# Fitting a helical minibinder to indole-3-glycerol phosphate synthase

The target is indole-3-glycerol phosphate synthase from Sulfurisphaera tokodaii, an enzyme of tryptophan biosynthesis. The site spans helices and neighbouring loops, where leucines, methionines and a proline lie among charged side chains.

Target sequence: MPRYLEGWLADVVKISLNRERINKVRERPIYLLSKFIKSTIDKNAIIAEFKRKSPSGLNENRDLEEYVKFMEENGAIGISVLTEEKYFGGSYSDLENAAKIVKIPILMKDFIVTEKQIDTAFNLGADAILLIVKILTERELINLYEYARNLGLEAIVEVTDENDLKIALMYDFNIIGVNARNLSSLEVNIRNARKILEMIPNDRIKIAESGIKNKEDIIELKKYGADAFLIGTTLMKDPNKIKELI

The binder has 69 residues and meets this surface with two helices.

Starting sequence: SHEAEIAAIKRRYDRAYALHRKELRAYNAYKRDGSRYAKRMARVYRRKKEKKRREFLAIWDEFSRLLDQ

Here is the predicted structure of the unmutated complex.
Amino acid sequence: MPRYLEGWLADVVKISLNRERINKVRERPIYLLSKFIKSTIDKNAIIAEFKRKSPSGLNENRDLEEYVKFMEENGAIGISVLTEEKYFGGSYSDLENAAKIVKIPILMKDFIVTEKQIDTAFNLGADAILLIVKILTERELINLYEYARNLGLEAIVEVTDENDLKIALMYDFNIIGVNARNLSSLEVNIRNARKILEMIPNDRIKIAESGIKNKEDIIELKKYGADAFLIGTTLMKDPNKIKELI
Amino acid sequence: SHEAEIAAIKRRYDRAYALHRKELRAYNAYKRDGSRYAKRMARVYRRKKEKKRREFLAIWDEFSRLLDQ
């Protein structure tokens, strides 16, 4: 099944393999993240992330419904909702609640290793899912990608280094996410992220993830080819910061 | 200049990838079809995409080294 892993990643994958499907009927149209990114011309394409905690030490308790409404009202073009429970403090209820409130694309941000998780993302109103190259074999990556596409969902294929990118570019994936944070060490390496962004062909949508603190970071990431910016910690700590980042 | 070199190789890199992607898409379409004719064409496009993949990866190594400078 998934690749061999150690530490908290191995634990979260093990938990994810056993997570049950939610069998709710989807009542929300699909909002294509790729279209929202491509149509953003006079501002920065910000995907605002709701996450209560993280392995890197974030611990913020704020109301999800108020947060996602505020982000939509202040120009976010997408919402990322953590649904992983143990390490990120998320829930499927958070996703479902966000889907009732916003009319911009929603990413279910989780460690997807099963079709059941993709069914749940669709059923609860997500528009995109996350597929992490580091935790999936190539066969699993392709199979899960095709499963999501058959439901009409988009997938962000997340890479952290050249080896991940090399794998991702051998397949016809539309949206590539570059995570500046190493998933094992939790260290942020911005120089590596810039190199990886530059190596993504221009016919792909490129999302920069992690470590984005201010507008100067966004300007720099755009220089290296980023089309959109997934921002969690900075906005969880100070939601008004979006007004400066846009 | 270094920036001009990066821009030039980036154009070669993107073009080589686009050629690979074109063959990859053809291969995938024939593979999904699965008919007798499509199976034959899938074998043809498997070889074509692998050739373009190798050409792209050669430029990959050159580009990666330049970016490390």

Every structure here is computed, and every effect comes from comparing modelled interfaces, with nothing measured. Each variant is made from the best design so far, the working design, and ranked against it. Residues belong to the binder unless marked as the target's.

## The centre of the site and target Met170

At the start, Tyr13 lies against target Met199 and Pro201 and hydrogen-bonds to the methionine's backbone. Trp60 covers target Glu162, Leu165, Lys166, Leu169 and Met199, hydrogen-bonding to the glutamate. Ile6 grazes target Glu198, and Glu23 has no lasting partner. Would you expect Ile6Val, Tyr13Phe, Glu23Leu and Trp60Phe to loosen the binder's hold?

Prediction: no, the hold is about the same. Both hydrogen bonds go, but Phe60 covers the same patch and Phe13 meets target Leu169 and Pro201. Nonpolar packing may be enough here.

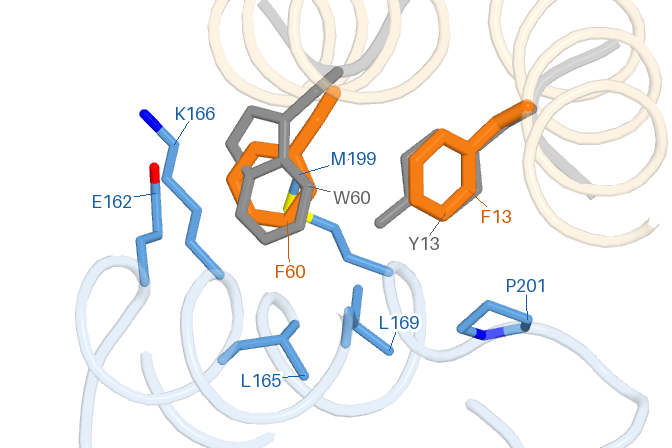
Trp60Phe and Tyr13Phe near target Leu169, Met199 and Pro201, with old side chains gray, new ones orange and target residues blue. Each close-up shows one of several predicted models, with close polar atoms joined by dashes; some don't hold up in repeat predictions, and the text doesn't count them.

Now combine Tyr13Phe and Trp60Phe with Leu19Ala and Phe56Met. Leu19 makes no steady contact, while Phe56 rests on target Met170. Gain, loss, or wash?

Prediction: gain, and this becomes the working design. The new phenylalanines pack as before, Met56 brushes target Leu169, and His20 reaches target Met170. Comparison with the previous variant points to the flexible methionine, though no mutation is isolated.

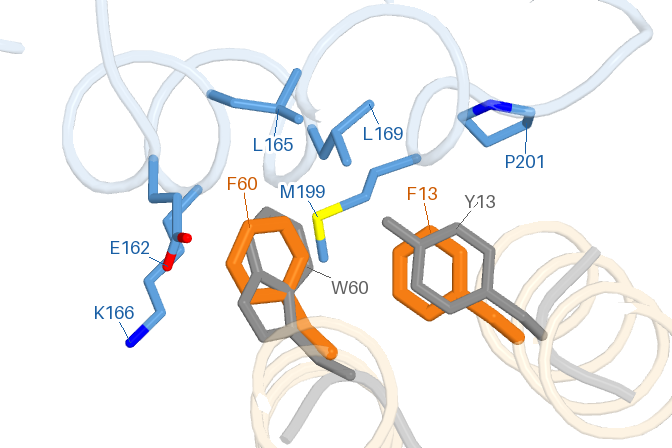
Trp60Phe and Tyr13Phe beside target Leu165, Leu169, Met199 and Pro201.

In the second helix, Arg53 leans on target Met170, a turn away from Met56 and its light contact with target Leu169. How would you rate Arg53Ile with Met56Ile?

Prediction: neutral, most likely, so neither is kept. Ile53 only skims target Met170, and Ile56 has no lasting contact, suggesting that the old contacts contribute little.

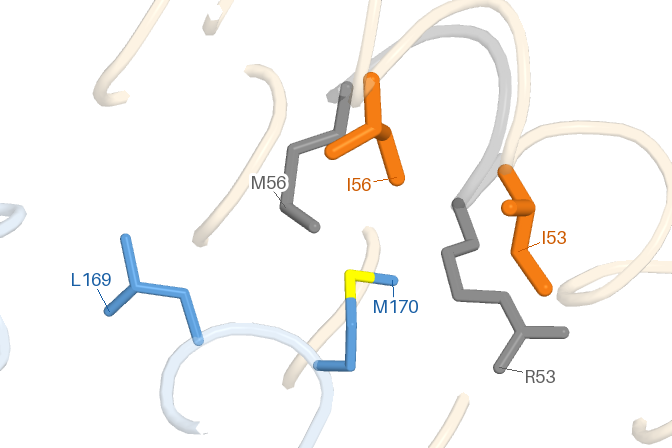
Arg53Ile and Met56Ile with target Leu169 and Met170.

Would Arg53Ala alone, removing most of the side chain that lies on target Met170, loosen the hold?

Prediction: no, it tightens slightly, and Ala53 is carried forward. The alanine hardly reaches the methionine. Elsewhere, Arg21 gains a salt bridge to target Asp172 and Tyr17 a hydrogen bond to target Asp203, while Lys10 loses its bonds to the target backbone. The small benefit may come from the binder settling differently.

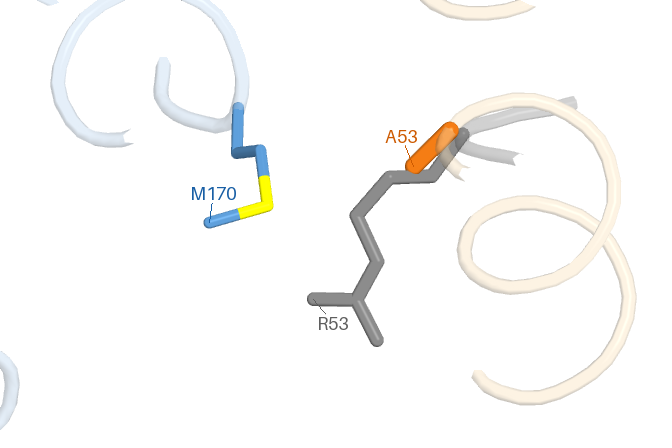
Arg53Ala next to target Met170.

Met56 now rests on target Leu169, and Lys22 has no steady partner. Take Lys22Arg with Met56Phe: gain, loss, or wash?

Prediction: loss, so Met56 stays. The restored ring touches both target Leu169 and Met170, but Tyr17 loses target Asp203. Since Arg22 remains off the interface, the likelier cause is a rigid ring disturbing nearby packing. More contact need not mean a better fit.

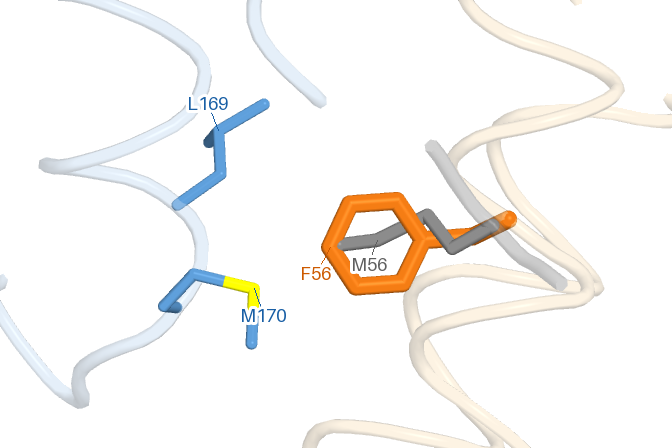
Met56Phe alongside target Leu169 and Met170.

## The charged rim and the binder's outer surface

Near the binder's C-terminus, Leu67 lies across target Lys195, Glu198 and Met199. How does Leu67Gln rate as a change to binding?

Prediction: neutral, most likely, and Leu67 stays. Glutamine keeps the packing against target Lys195 and Met199 and hydrogen-bonds to target Glu198. This edge apparently accepts an uncharged polar group.

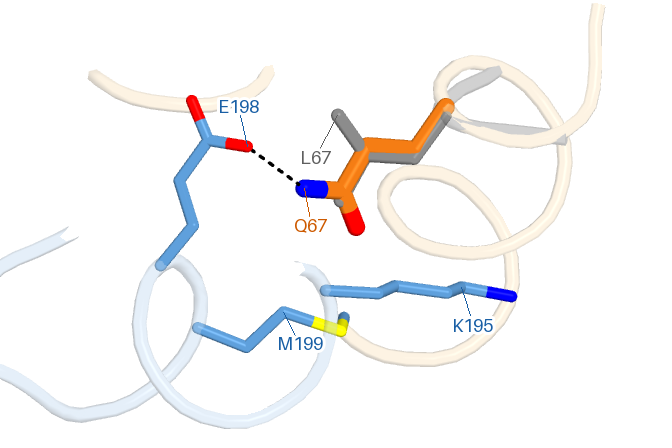
Leu67Gln among target Lys195, Glu198 and Met199.

Lys39, in the second helix, makes no sustained contact with the target. Would you expect Lys39Arg to weaken the hold?

Prediction: no, it is essentially unchanged, and the mutation is set aside. Arginine keeps the charge and likewise finds no partner, which probably explains the result.

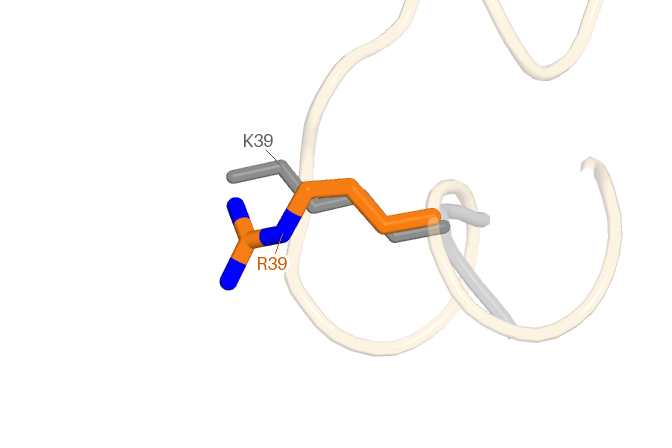
Lys39Arg, with no target residue near enough to draw.

Arg21, in the first helix, forms salt bridges with target Asp172 and Asp203, though it also sits near target Arg204. Asp68 pairs with target Lys195, close to the like charge of target Glu162. Is Arg21Trp with Asp68Ser a gain, a loss, or a wash?

Prediction: a loss, so both are dropped. Trp21 merely rests on target Asp172, and Ser68 hydrogen-bonds to target Lys195. Giving up charge pairing is the likely cost, but the two positions cannot be separated here.

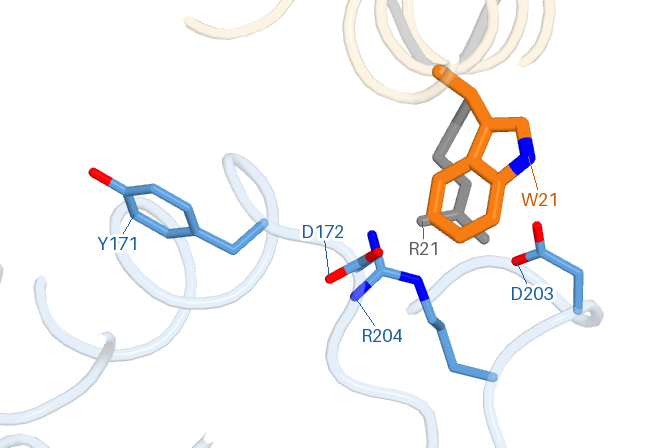
Arg21Trp facing target Tyr171, Asp172, Asp203 and Arg204.

His20 touches target Met170, Arg25 currently has no stable contact, and Leu67 and Asp68 both meet target Lys195. What is your verdict on His20Leu, Arg25Ile, Leu67Trp and Asp68Glu together?

Prediction: harmful, most likely, and none is kept. Leu20 retains target Met170, Trp67 spreads onto target Arg191, Arg194 and Tyr224, and Glu68 pairs with target Arg191 and Lys195. Position 67 does lose target Met199, which may matter more than these additions, although any of the four mutations could contribute.

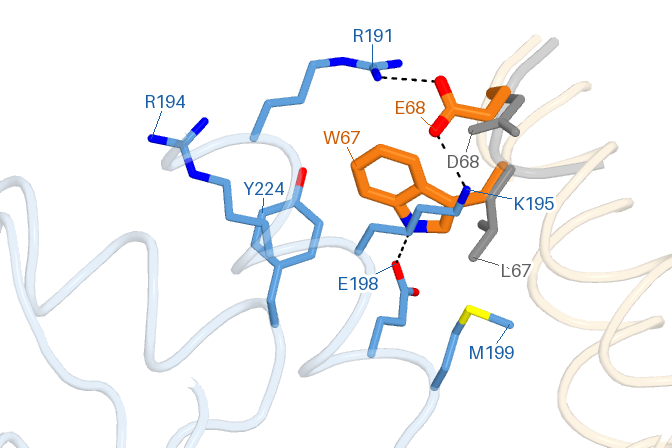
Leu67Trp and Asp68Glu with target Arg191, Arg194, Lys195, Met199 and Tyr224.

Asp61 makes a salt bridge with target Lys166. Would lengthening it through Asp61Glu loosen the hold?

Prediction: no, the hold is much the same, and Asp61 stays. Glutamate preserves the bridge while approaching the negative charge of target Glu162. Either acid seems to serve.

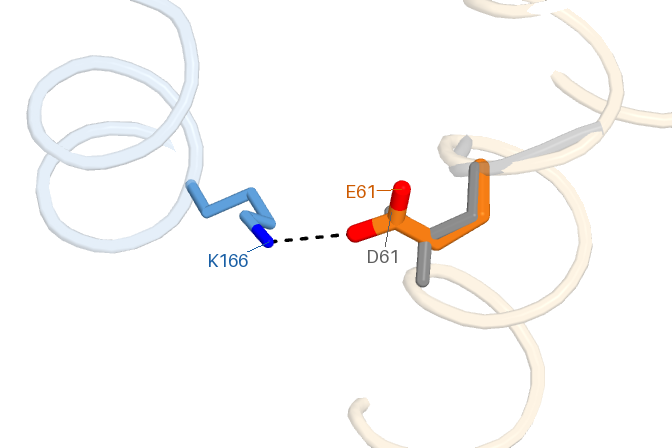
Asp61Glu opposite target Lys166.

## The aromatic contacts and their flanks

Tyr17 lies on target Pro201 and hydrogen-bonds to target Asp203 and Arg204. Met56 touches target Leu169, Phe63 and Ser64 touch target Met199, and the serine also hydrogen-bonds to target Glu162 and Lys195. Consider Tyr17Val, Met56Asn, Phe63Met and Ser64Val: gain, loss, or wash?

Prediction: a large loss, and the working design stands. Val17 keeps only target Pro201, Asn56 has no steady partner, and Met63 and Val64 touch only target Met199. Removing hydrogen bonds and packing from both helices at once may be too much, but no single mutation can be blamed.

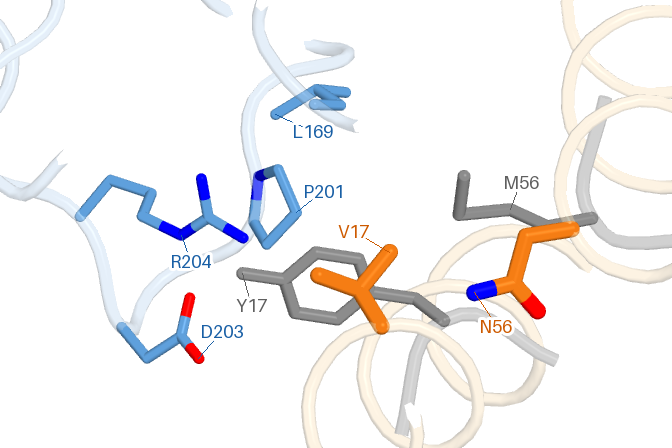
Tyr17Val and Met56Asn near target Leu169, Pro201, Asp203 and Arg204.

Phe60 covers the central patch, including target Leu165, Leu169 and Met199, while Asn28 just reaches target Asp172. How would you rate Asn28Leu with Phe60Ile?

Prediction: neutral, most likely, and neither is adopted. Leu28 remains marginal, and Ile60 retains only target Glu162 and Lys166. The contacts do not explain why so much lost packing costs so little.

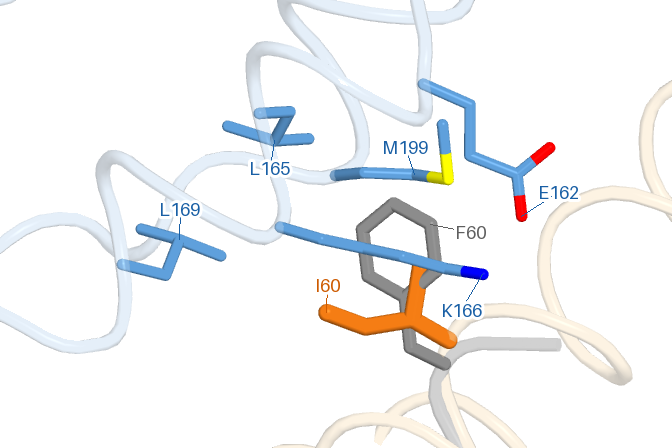
Phe60Ile with target Glu162, Leu165, Lys166, Leu169 and Met199.

Return to Leu67, lying on target Lys195, Glu198 and Met199. Would you expect Leu67Asp to loosen the hold?

Prediction: yes, it loosens, so leucine stays. Aspartate loses that packing and puts a negative charge beside target Glu198. Because glutamine is tolerated, repulsion and lost packing are likelier causes than polarity itself.

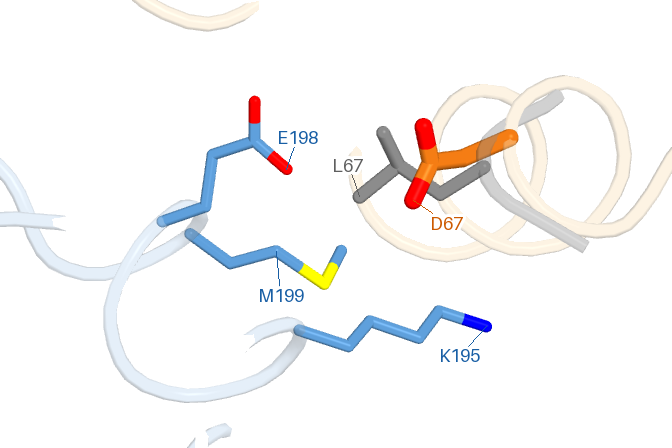
Leu67Asp beside target Lys195, Glu198 and Met199.

Leu24 sits against a loop at target Tyr171 and Asp172, and Asp68 has its salt bridge to target Lys195. A quick check on Leu24Phe with Asp68Leu: gain, loss, or wash?

Prediction: loss, and both are discarded. Phe24 touches the same loop residues, while Leu68 can only lean on the lysine. Extra bulk at 24 or the missing polar group at 68 could be responsible.

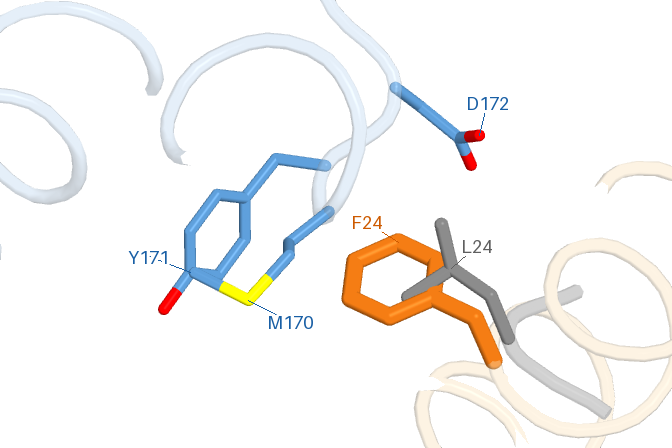
Leu24Phe by target Met170, Tyr171 and Asp172.

Tyr37 and Ala38 make no lasting target contact, whereas His20 meets target Met170 and Asp68 pairs with target Lys195. How do His20Phe, Tyr37Arg, Ala38Gly and Asp68Asn rate together?

Prediction: neutral, most likely, leaving the working design as it is. Phe20 keeps the methionine contact, and Asn68 hydrogen-bonds to the lysine. A salt bridge at 68 thus looks dispensable, which casts more suspicion on Arg21Trp in its earlier pairing with Asp68Ser.

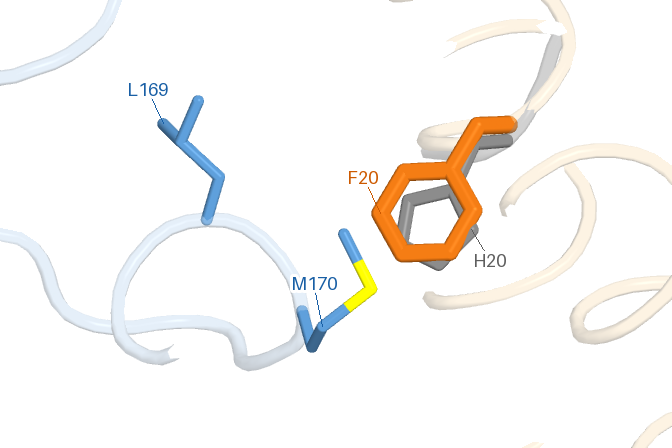
His20Phe near target Leu169 and Met170.

In the first helix, Tyr17 spans target Pro201, Asp203 and Arg204, and Leu24 meets target Tyr171 and Asp172. Would Tyr17Ala with Leu24Val loosen the hold?

Prediction: no, it tightens, and both join the working design. Ala17 keeps only target Pro201, and Val24 only target Tyr171. However, Lys10 regains hydrogen bonds to the backbone of target Glu198 and Ile200, and Asp14 gains one to the backbone of target Asn202. Smaller side chains may let this helix seat better, though the pair shares the credit. Losing the tyrosine's contacts therefore seems insufficient to explain the earlier large loss.

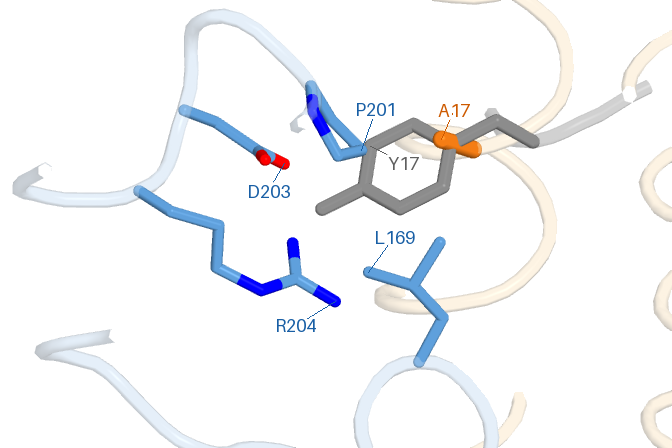
Tyr17Ala with target Leu169, Pro201, Asp203 and Arg204.

## Around binder position 64

Ser64 hydrogen-bonds to target Glu162 and Lys195 and touches target Met199, while Ile6 grazes target Glu198. Is Ile6Tyr with Ser64Val a gain, a loss, or a wash?

Prediction: a loss, so neither is retained. Tyr6 settles on target Glu198, and Val64 contacts target Glu162 and Met199 without hydrogen bonds. Both variants containing Val64 fare worse, perhaps because its branched shape suits this helical position poorly, but neither tests it alone.

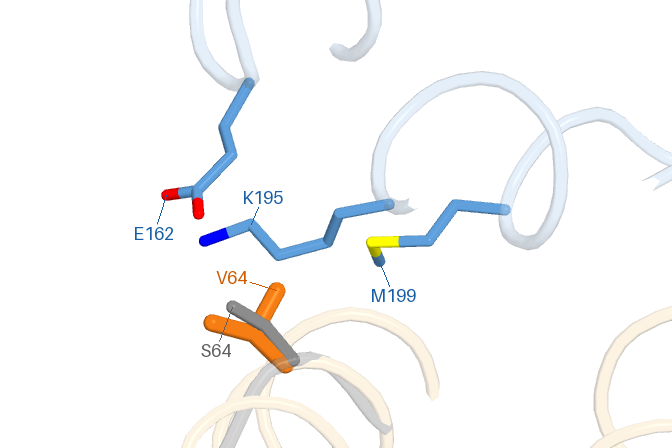
Ser64Val among target Glu162, Lys195 and Met199.

His20 now hydrogen-bonds to the backbone of target Leu169 as well as touching target Met170. With Ser64 still bonded to its charged partners, how would you rate His20Phe with Ser64Asn?

Prediction: neutral, most likely, and the working design stands. Phe20 keeps only the packing, while Asn64 bonds to target Lys195 and touches target Met199. The lost hydrogen bonds appear expendable.

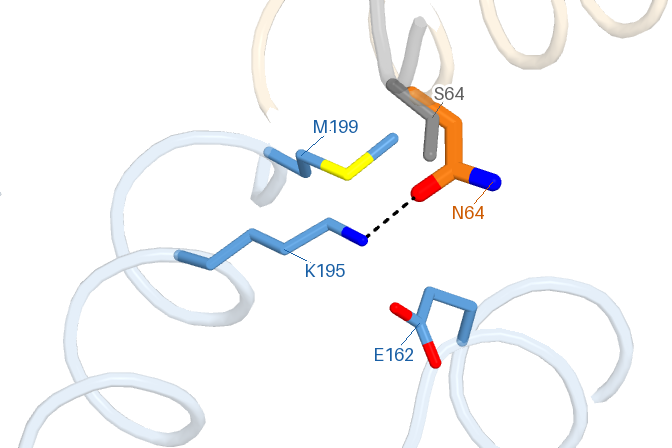
Ser64Asn beside target Glu162, Lys195 and Met199.

Val24 touches target Tyr171, and Ser64 links target Glu162 and Lys195. Would you expect Val24Leu with Ser64Phe to loosen the hold?

Prediction: no, it is about unchanged, and neither is taken up. Leu24 regains target Asp172, and Phe64 lies across target Glu162, Lys195 and Met199. Broader packing may compensate for the serine's hydrogen bonds in a way that valine cannot.

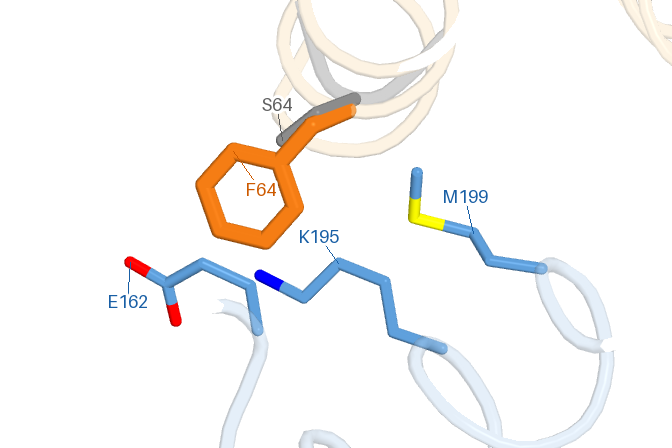
Ser64Phe with target Glu162, Lys195 and Met199.

## The whole interface

The best design overall carries Tyr13Phe, Tyr17Ala, Leu19Ala, Leu24Val, Arg53Ala, Phe56Met and Trp60Phe. Its predicted interface is confident and ranks far above that of the start.

Final sequence: SHEAEIAAIKRRFDRAAAAHRKEVRAYNAYKRDGSRYAKRMARVYRRKKEKKAREMLAIFDEFSRLLDQ

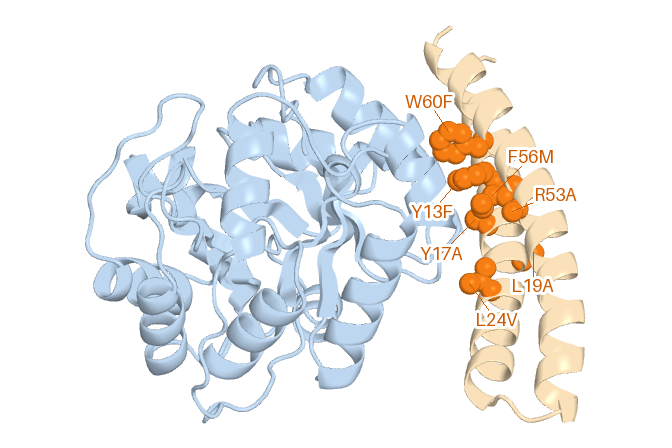
The final complex, with the target pale blue, the binder pale orange and side chains that differ from the start as orange spheres.

What, then, does this target want? Along the first helix, the predictions favor Phe13 and a small residue at 17 against target Pro201, with compact Val24 on target Tyr171. Lys10 and Asp14 supply hydrogen bonds to the target backbone. Arg21 and Arg25 answer the negative charge of target Asp172, with Arg21 also reaching target Asp203.

Along the second helix, they favor a small residue at 53, flexible methionine at 56, and a hydrophobic side chain at 60 facing target Leu165, Leu169 and Met199, flanked by Leu57 and Phe63. Either acid at 61 pairs with target Lys166. Position 64 accepts serine, asparagine or phenylalanine, 67 accepts leucine or glutamine, and 68 can meet target Lys195 with aspartate or asparagine.

The clearest thing to avoid is aspartate at 67, beside target Glu198. With less certainty, because these mutations come in combinations, the predictions also disfavor tryptophan at 21 or 67, phenylalanine at 24 or 56, valine at 64 and leucine at 68.